Q: The target is an IclR-ED domain-containing protein from Actinomycetes.

Target sequence: MPMHCTATGKVLLAFGPRNLVEEVLASPLERRTPHTVNAPGVLLNELARAKANGYAVEYEQTRVGYASVAIPLTGATGFTTGALSITAPTFRADVDKYAGLLAMVSHRITKTISAMRSSAGVP

Starting minibinder: MILELSLDPDFKLSVVPLGKKLRFETETKKNKRKLRLYFDGFVITITVDVEDEELELDIEKEDD

A model of the two together, with the target as the first chain:
């Protein structure tokens, strides 16, 4: 999976183990489309924005005509165990709407897990 | 925009695990996509209606 240009890949790079970024940048970044971010500095800026926003957006970087939004799946320990994404054709994609849906999912997961762990008396 | 949503079934929900700690199942029925995630002792069920682009979320403790 080309992690530098998929929304799920950008999430895993932004929220996952720190050495994952080093591994991805150890090789040239493949240009999949004319829109692919394949410059390391630009990618790192995208990852910083994803970390600040809590989600990553990918617009036609993996495949022309498709856009995606992704969030990290973070457990109670604070570690990211995966990424969840919504993908749609660009002609119907509303990435702000998708970010809102995924943010609600992330928020409710975090809140529910915290509440249940508190009631059980274990962190 | 709503008219276009009814014409395009390609509103996709996907999950990519990092390592072995995330287990998941998927189900497709008519206009529904169901994703069941198993992690941290919980079962998280996400149901998406691909025509309406609406999302339903259910979270239960894994009783296994």

All structures and binding outcomes here come from prediction, not measurement.

What happens to binding if we go with L13F?

A: Predicted binding is roughly unchanged. Leu13, on the binder's second strand, rests against target Leu84. The larger phenylalanine meets target Ile86 instead, while binder Leu35 picks up Leu84. One hydrophobic contact seems to substitute for another, and the starting design remains the running best.

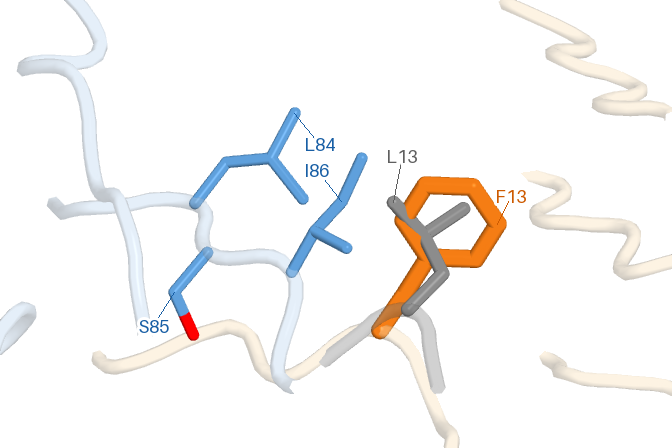
L13F is shown with target Leu84, Ser85 and Ile86, with the old side chain gray, the new one orange and target residues blue. Only one of the repeated predictions is pictured each time, with dashes for its possible hydrogen bonds; some don't hold up in repeat predictions, and the text doesn't count them.

Q: Does D8Y make the binder less effective?

A: No, it is predicted to be about equally effective. Asp8, in a binder loop, only grazes target Pro89 and Arg92. Tyrosine lies against Arg92, but binder Glu53 loses its salt bridge to target Lys97, which may offset the gain. The swap is not kept.

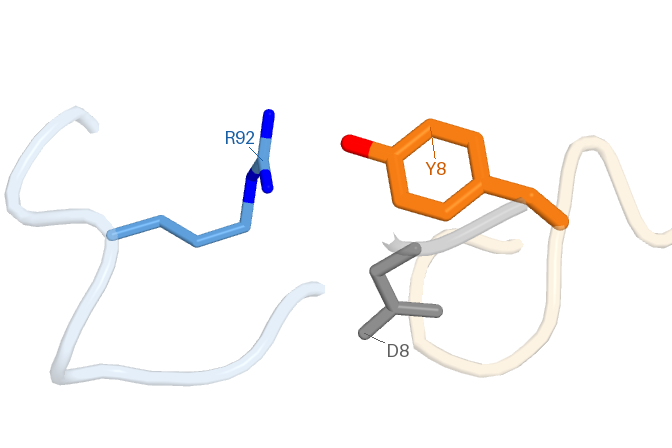
D8Y is shown beside target Arg92, with the old binder overlaid on the new pose.

Q: Does binding rise after F39W?

A: Yes, predicted binding rises. Phe39, on the binder's fourth strand, touches target Gly75. Tryptophan keeps that contact, reaches target Leu73, Thr74 and Ile109, and hydrogen-bonds to Thr81. Its broader ring and NH donor probably suit this patch of mixed hydrophobic and polar groups. This becomes the running best.

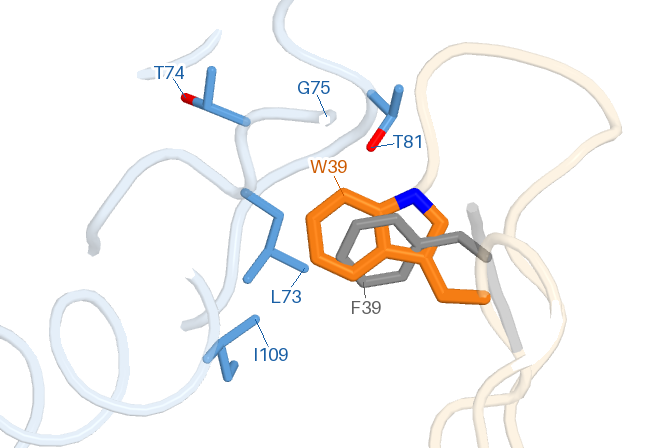
F39W is shown among target Leu73, Thr74, Gly75, Thr81 and Ile109.

Q: Is the interaction likely to be reinforced by F11Y and V16E together?

A: No, it is predicted to be severely undermined. Both sit on the binder's second strand. Phe11 contacts target Ile86, Ala88 and Tyr98, and tyrosine loses Tyr98. Binder Val16 touches target Met1 and Thr8; glutamate trades Met1 for Leu12, hydrogen-bonds to Thr8 and retains the backbone bond to target Ala83. Both swaps bring polar groups into largely hydrophobic surroundings, but this step cannot separate their effects. Neither is kept.

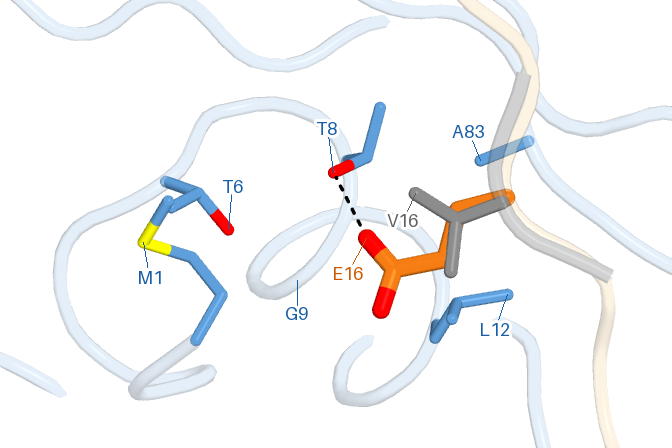
V16E is shown with nearby target residues, including Met1, Thr8, Leu12 and Ala83.

Q: Is the D10N variant a stronger binder?

A: No, it is predicted to be weaker. Asp10, on the binder's second strand, hydrogen-bonds to target Tyr66 and sits against both it and Pro89. Asparagine gives these up for a hydrogen bond to target Arg92. The charged carboxylate may be the better partner for the tyrosine hydroxyl, and Asp10 stays.

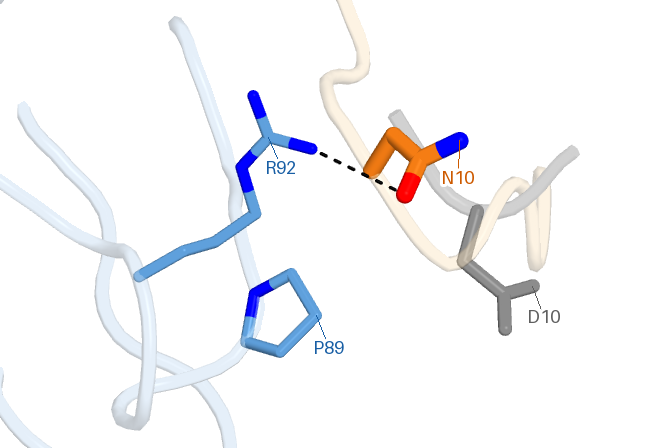
D10N is shown near target Pro89 and Arg92, with the old binder overlaid on the new pose.

Q: What happens to binding with F11Y alone?

A: Predicted binding gets much weaker. Binder Tyr11 still touches target Ala88 and hydrogen-bonds to Tyr98, but loses phenylalanine's packing against Ile86 and Tyr98. The site seems to accommodate the extra hydroxyl poorly, so Phe11 stays. This swap could account for the earlier pair's decline, leaving the effect of V16E unknown.

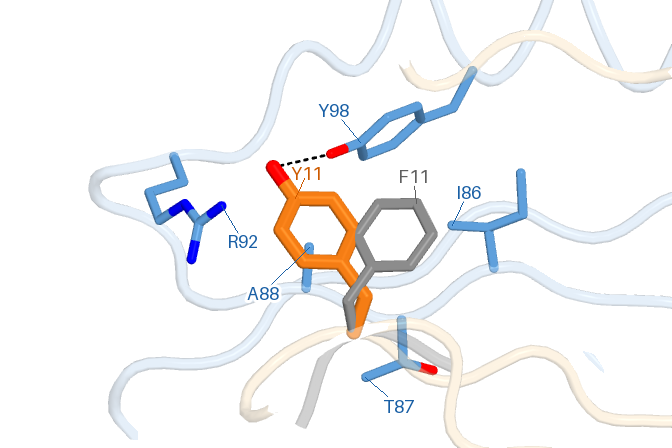
F11Y is shown among target Ile86, Thr87, Ala88, Arg92 and Tyr98.

Q: Do V16A and W39F together render the binder less effective?

A: Yes, less effective in the prediction. On the binder's second strand, Ala16 holds on to target Thr8 and Ala83 but loses valine's contact with Met1. Binder Phe39 lacks tryptophan's contact with target Thr74 and its hydrogen bond to Thr81. Undoing the earlier tryptophan gain probably contributes, while alanine's share is unclear. Both are dropped.

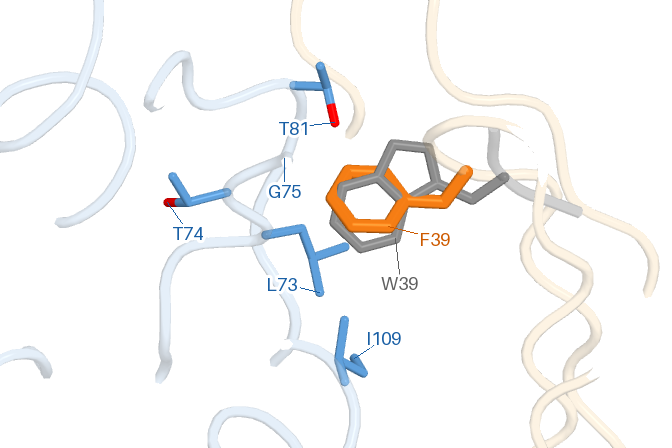
W39F is shown among target Leu73, Thr74, Gly75, Thr81 and Ile109.

Q: Can you determine whether binding rises after G19L?

A: Computed binding falls sharply. Binder Gly19 sits in a loop with no steady target contact, and leucine merely brushes target Thr81. Elsewhere, binder Phe11 loses target Ala88 and binder Trp39 loses target Leu73. Glycine may permit a backbone turn that leucine strains, and it stays.

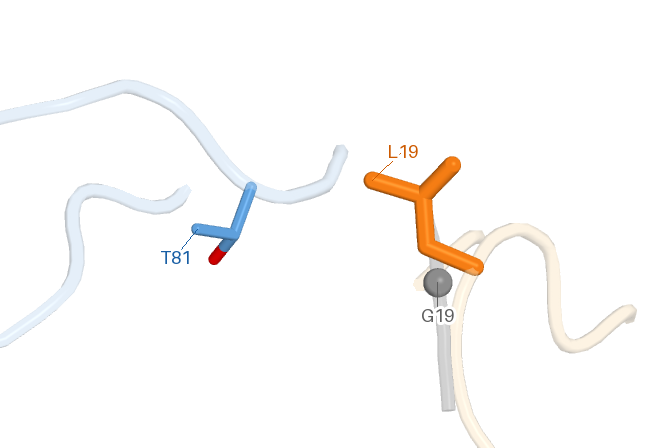
G19L is shown beside target Thr81.

Q: Are F42I and E51K likely to reinforce the interaction?

A: Yes, the prediction has it reinforced. Both lie on the binder's fifth strand. Phe42 meets Ile113 and Met116 on a target helix, whereas isoleucine meets Thr112 and Ile113, perhaps fitting more compactly. Binder Glu51 only skims target Arg92, and lysine makes no lasting contact. Neither swap can take sole credit from this step, and both join Trp39 in the running best.

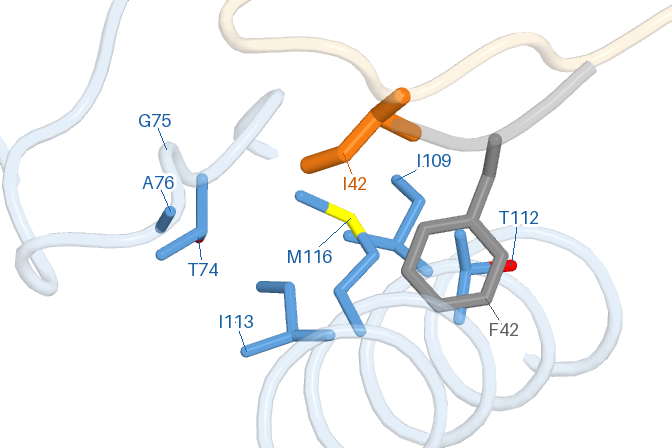
F42I is shown near target residues including Ile109, Thr112, Ile113 and Met116, with the old binder overlaid on the new pose.

Q: Is the S14T variant a stronger binder?

A: No, it is expected to bind about as well. Serine and threonine at this spot on the binder's second strand both pair with target Ser85, backbone to backbone. That hydrogen bond does not involve the side chain, which may be why an added methyl matters little. Ser14 stays.

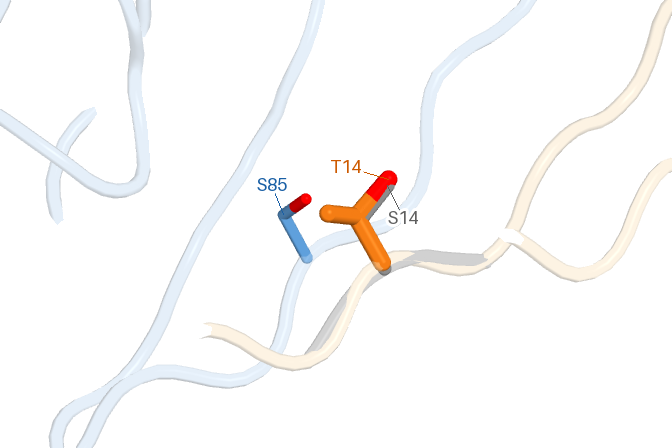
S14T is shown beside target Ser85.

Q: What happens if we go with K12T?

A: Very little; modelled binding is roughly unchanged. Binder Lys12, on the same strand, makes a backbone hydrogen bond with target Thr87, and threonine preserves it. Lysine's length and charge seem dispensable here, but with no gain the running best is unchanged.

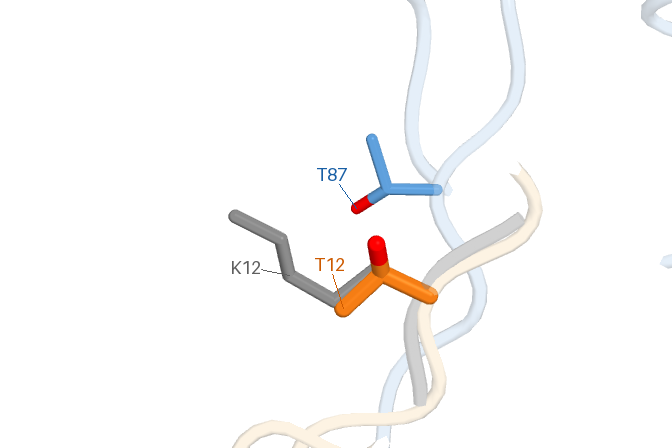
K12T is shown beside target Thr87.

Q: Does F11Y make the current running best less effective at binding?

A: Yes, it is predicted to be far less effective. Binder Phe11 now nestles against target Ala88, Arg92 and Tyr98, while tyrosine holds no steady contact at all. Nearby, binder Leu13 loses target Leu84. This again suggests that the hydroxyl keeps the ring from seating, and the swap is discarded.

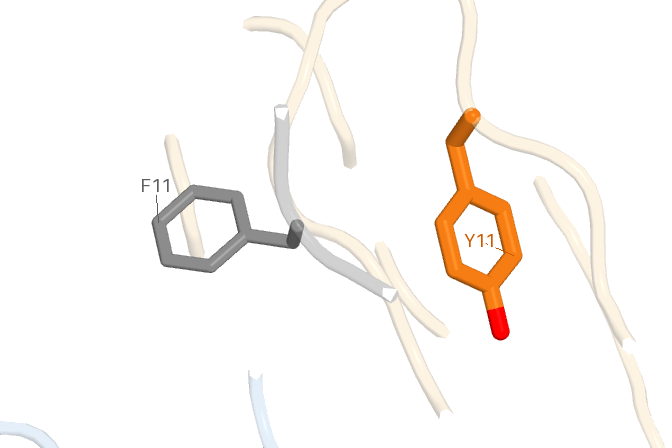
F11Y is shown with the old binder overlaid on the new pose and no target residue near enough to draw.

Q: Does binding go up after I2F?

A: No, predicted binding falls steeply. Neither isoleucine nor phenylalanine has a stable target contact from this loop position at the binder's N-terminus. Elsewhere, binder Phe11 shifts from target Ala88 and Arg92 to Ile86, but the contacts don't explain so large a drop. Ile2 stays.

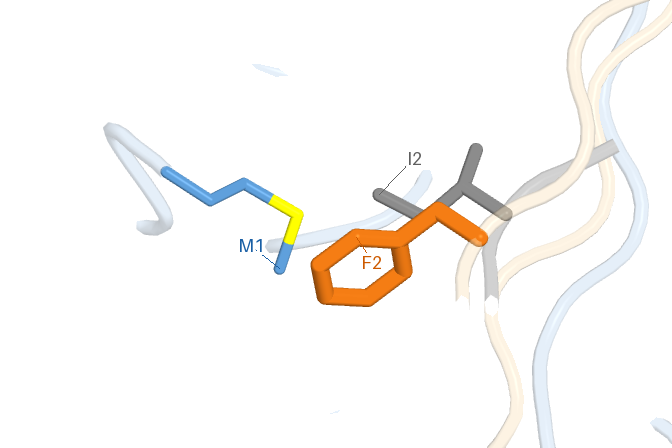
I2F is shown near target Met1.

Q: Is the interaction likely to be reinforced by K12T with I42F?

A: No, it is expected to be undermined. Binder Thr12 keeps the backbone bond to target Thr87, while binder Phe42 retains target Ile113 and trades Thr112 for Met116. Since K12T alone changes little, the return to phenylalanine is the likelier cause, suggesting that isoleucine suits this helix better. Neither swap is kept.

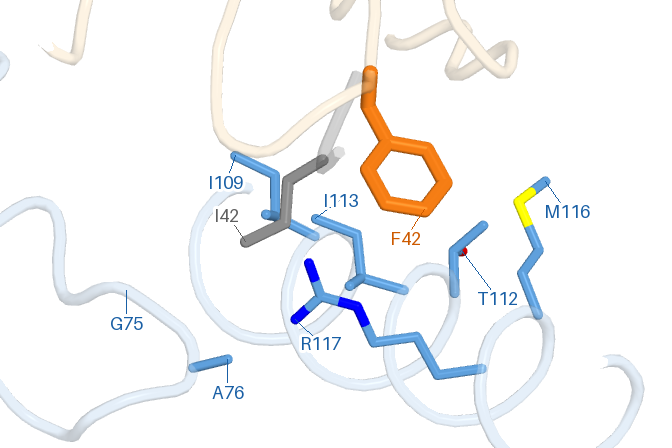
I42F is shown with target residues including Ile109, Thr112, Ile113 and Met116.

Q: Does the P17D variant bind more strongly?

A: No, it is a much weaker binder in the prediction. Pro17, at the end of the binder's second strand, lightly touches target Thr81 and Gly82, as does aspartate, so the local contacts offer no explanation. Proline's rigidity may shape the following loop, or a charge may be unwelcome here. Pro17 stays.

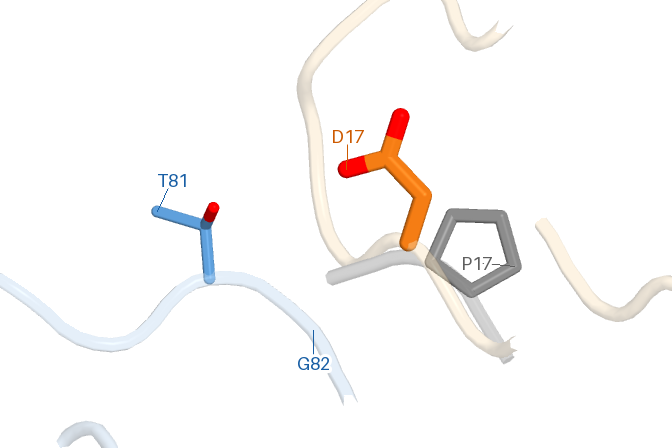
P17D is shown beside target Thr81 and Gly82.

Q: What happens to binding with L35P?

A: Modelled binding gets far weaker. Leu35, on the binder's fourth strand, only just reaches target Leu84, and proline has no steady contact. Proline lacks the backbone NH used in strand pairing, so damage to the binder's own sheet seems a likelier cause than that small loss. The swap is dropped.

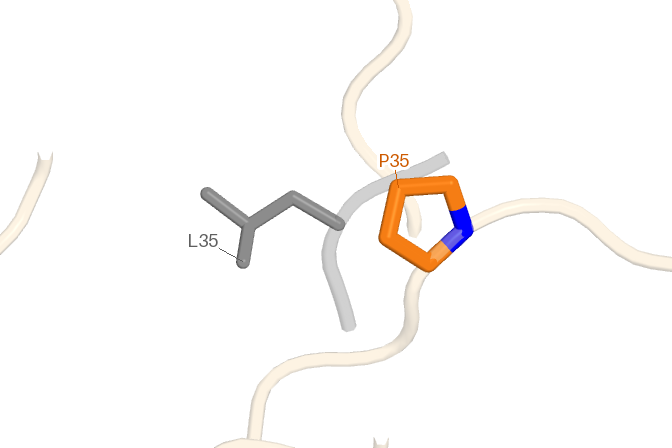
L35P is shown with the old binder overlaid on the new pose and no target residue within drawing range.

Q: Does E54W render the binder less effective?

A: Yes, far less effective by prediction. Glu54, on the binder's sixth strand, forms a salt bridge with target Lys97. Tryptophan is bulky and uncharged, and finds no steady partner on the target. Losing the charge pair plausibly loosens this edge of the interface, and Glu54 stays.

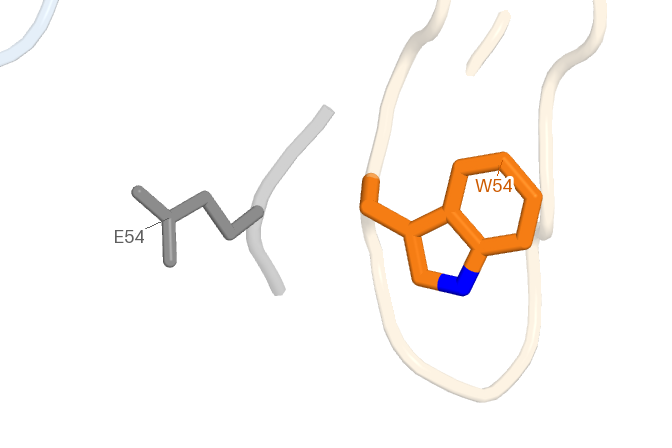
E54W is shown with the old binder overlaid on the new pose and no target residue close enough to include.

Q: Which design comes out best overall?

A: The one carrying F39W, F42I and E51K. It is predicted to bind far better than the starting design, and its interface is modelled with confidence.

Final sequence: MILELSLDPDFKLSVVPLGKKLRFETETKKNKRKLRLYWDGIVITITVDVKDEELELDIEKEDD

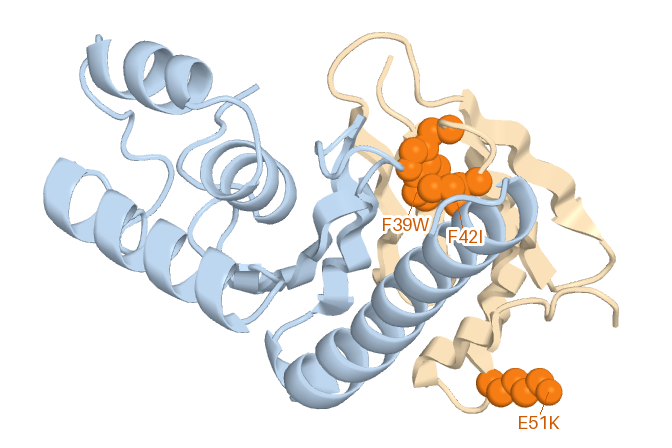
The final complex is shown with the target pale blue, the binder pale orange and the side chains that differ from the start as orange spheres.

Q: What does this target want from a binder?

A: The predictions favor a strand that pairs with the target's own, flanked by hydrophobic side chains. Binder Lys12, Ser14, Val16 and Leu18 make backbone bonds to target Thr87, Ser85, Ala83 and Thr81, respectively, and threonine is tolerated at binder position 12 or 14.

Among the binder's side chains, they favor phenylalanine at 11 against target Ala88 and Tyr98, and tryptophan at 39, offering a broad ring and a hydrogen bond around target Leu73, Thr74 and Thr81. Isoleucine appears preferable to phenylalanine at 42, against target Thr112 and Ile113, though that evidence comes from paired swaps. Binder Ile44, Ile46, Leu57 and Ile59 cover more of the same helix, but no swap tests them. Acidic residues are favored at binder position 10, near target Pro89, and at 54, opposite target Lys97.

The predictions argue against tyrosine at binder position 11, tryptophan in place of Glu54 and proline in the strand at 35. They also favor keeping binder Ile2, Pro17 and Gly19: these make little or no contact with the target, yet the swap tried at each sharply weakens predicted binding.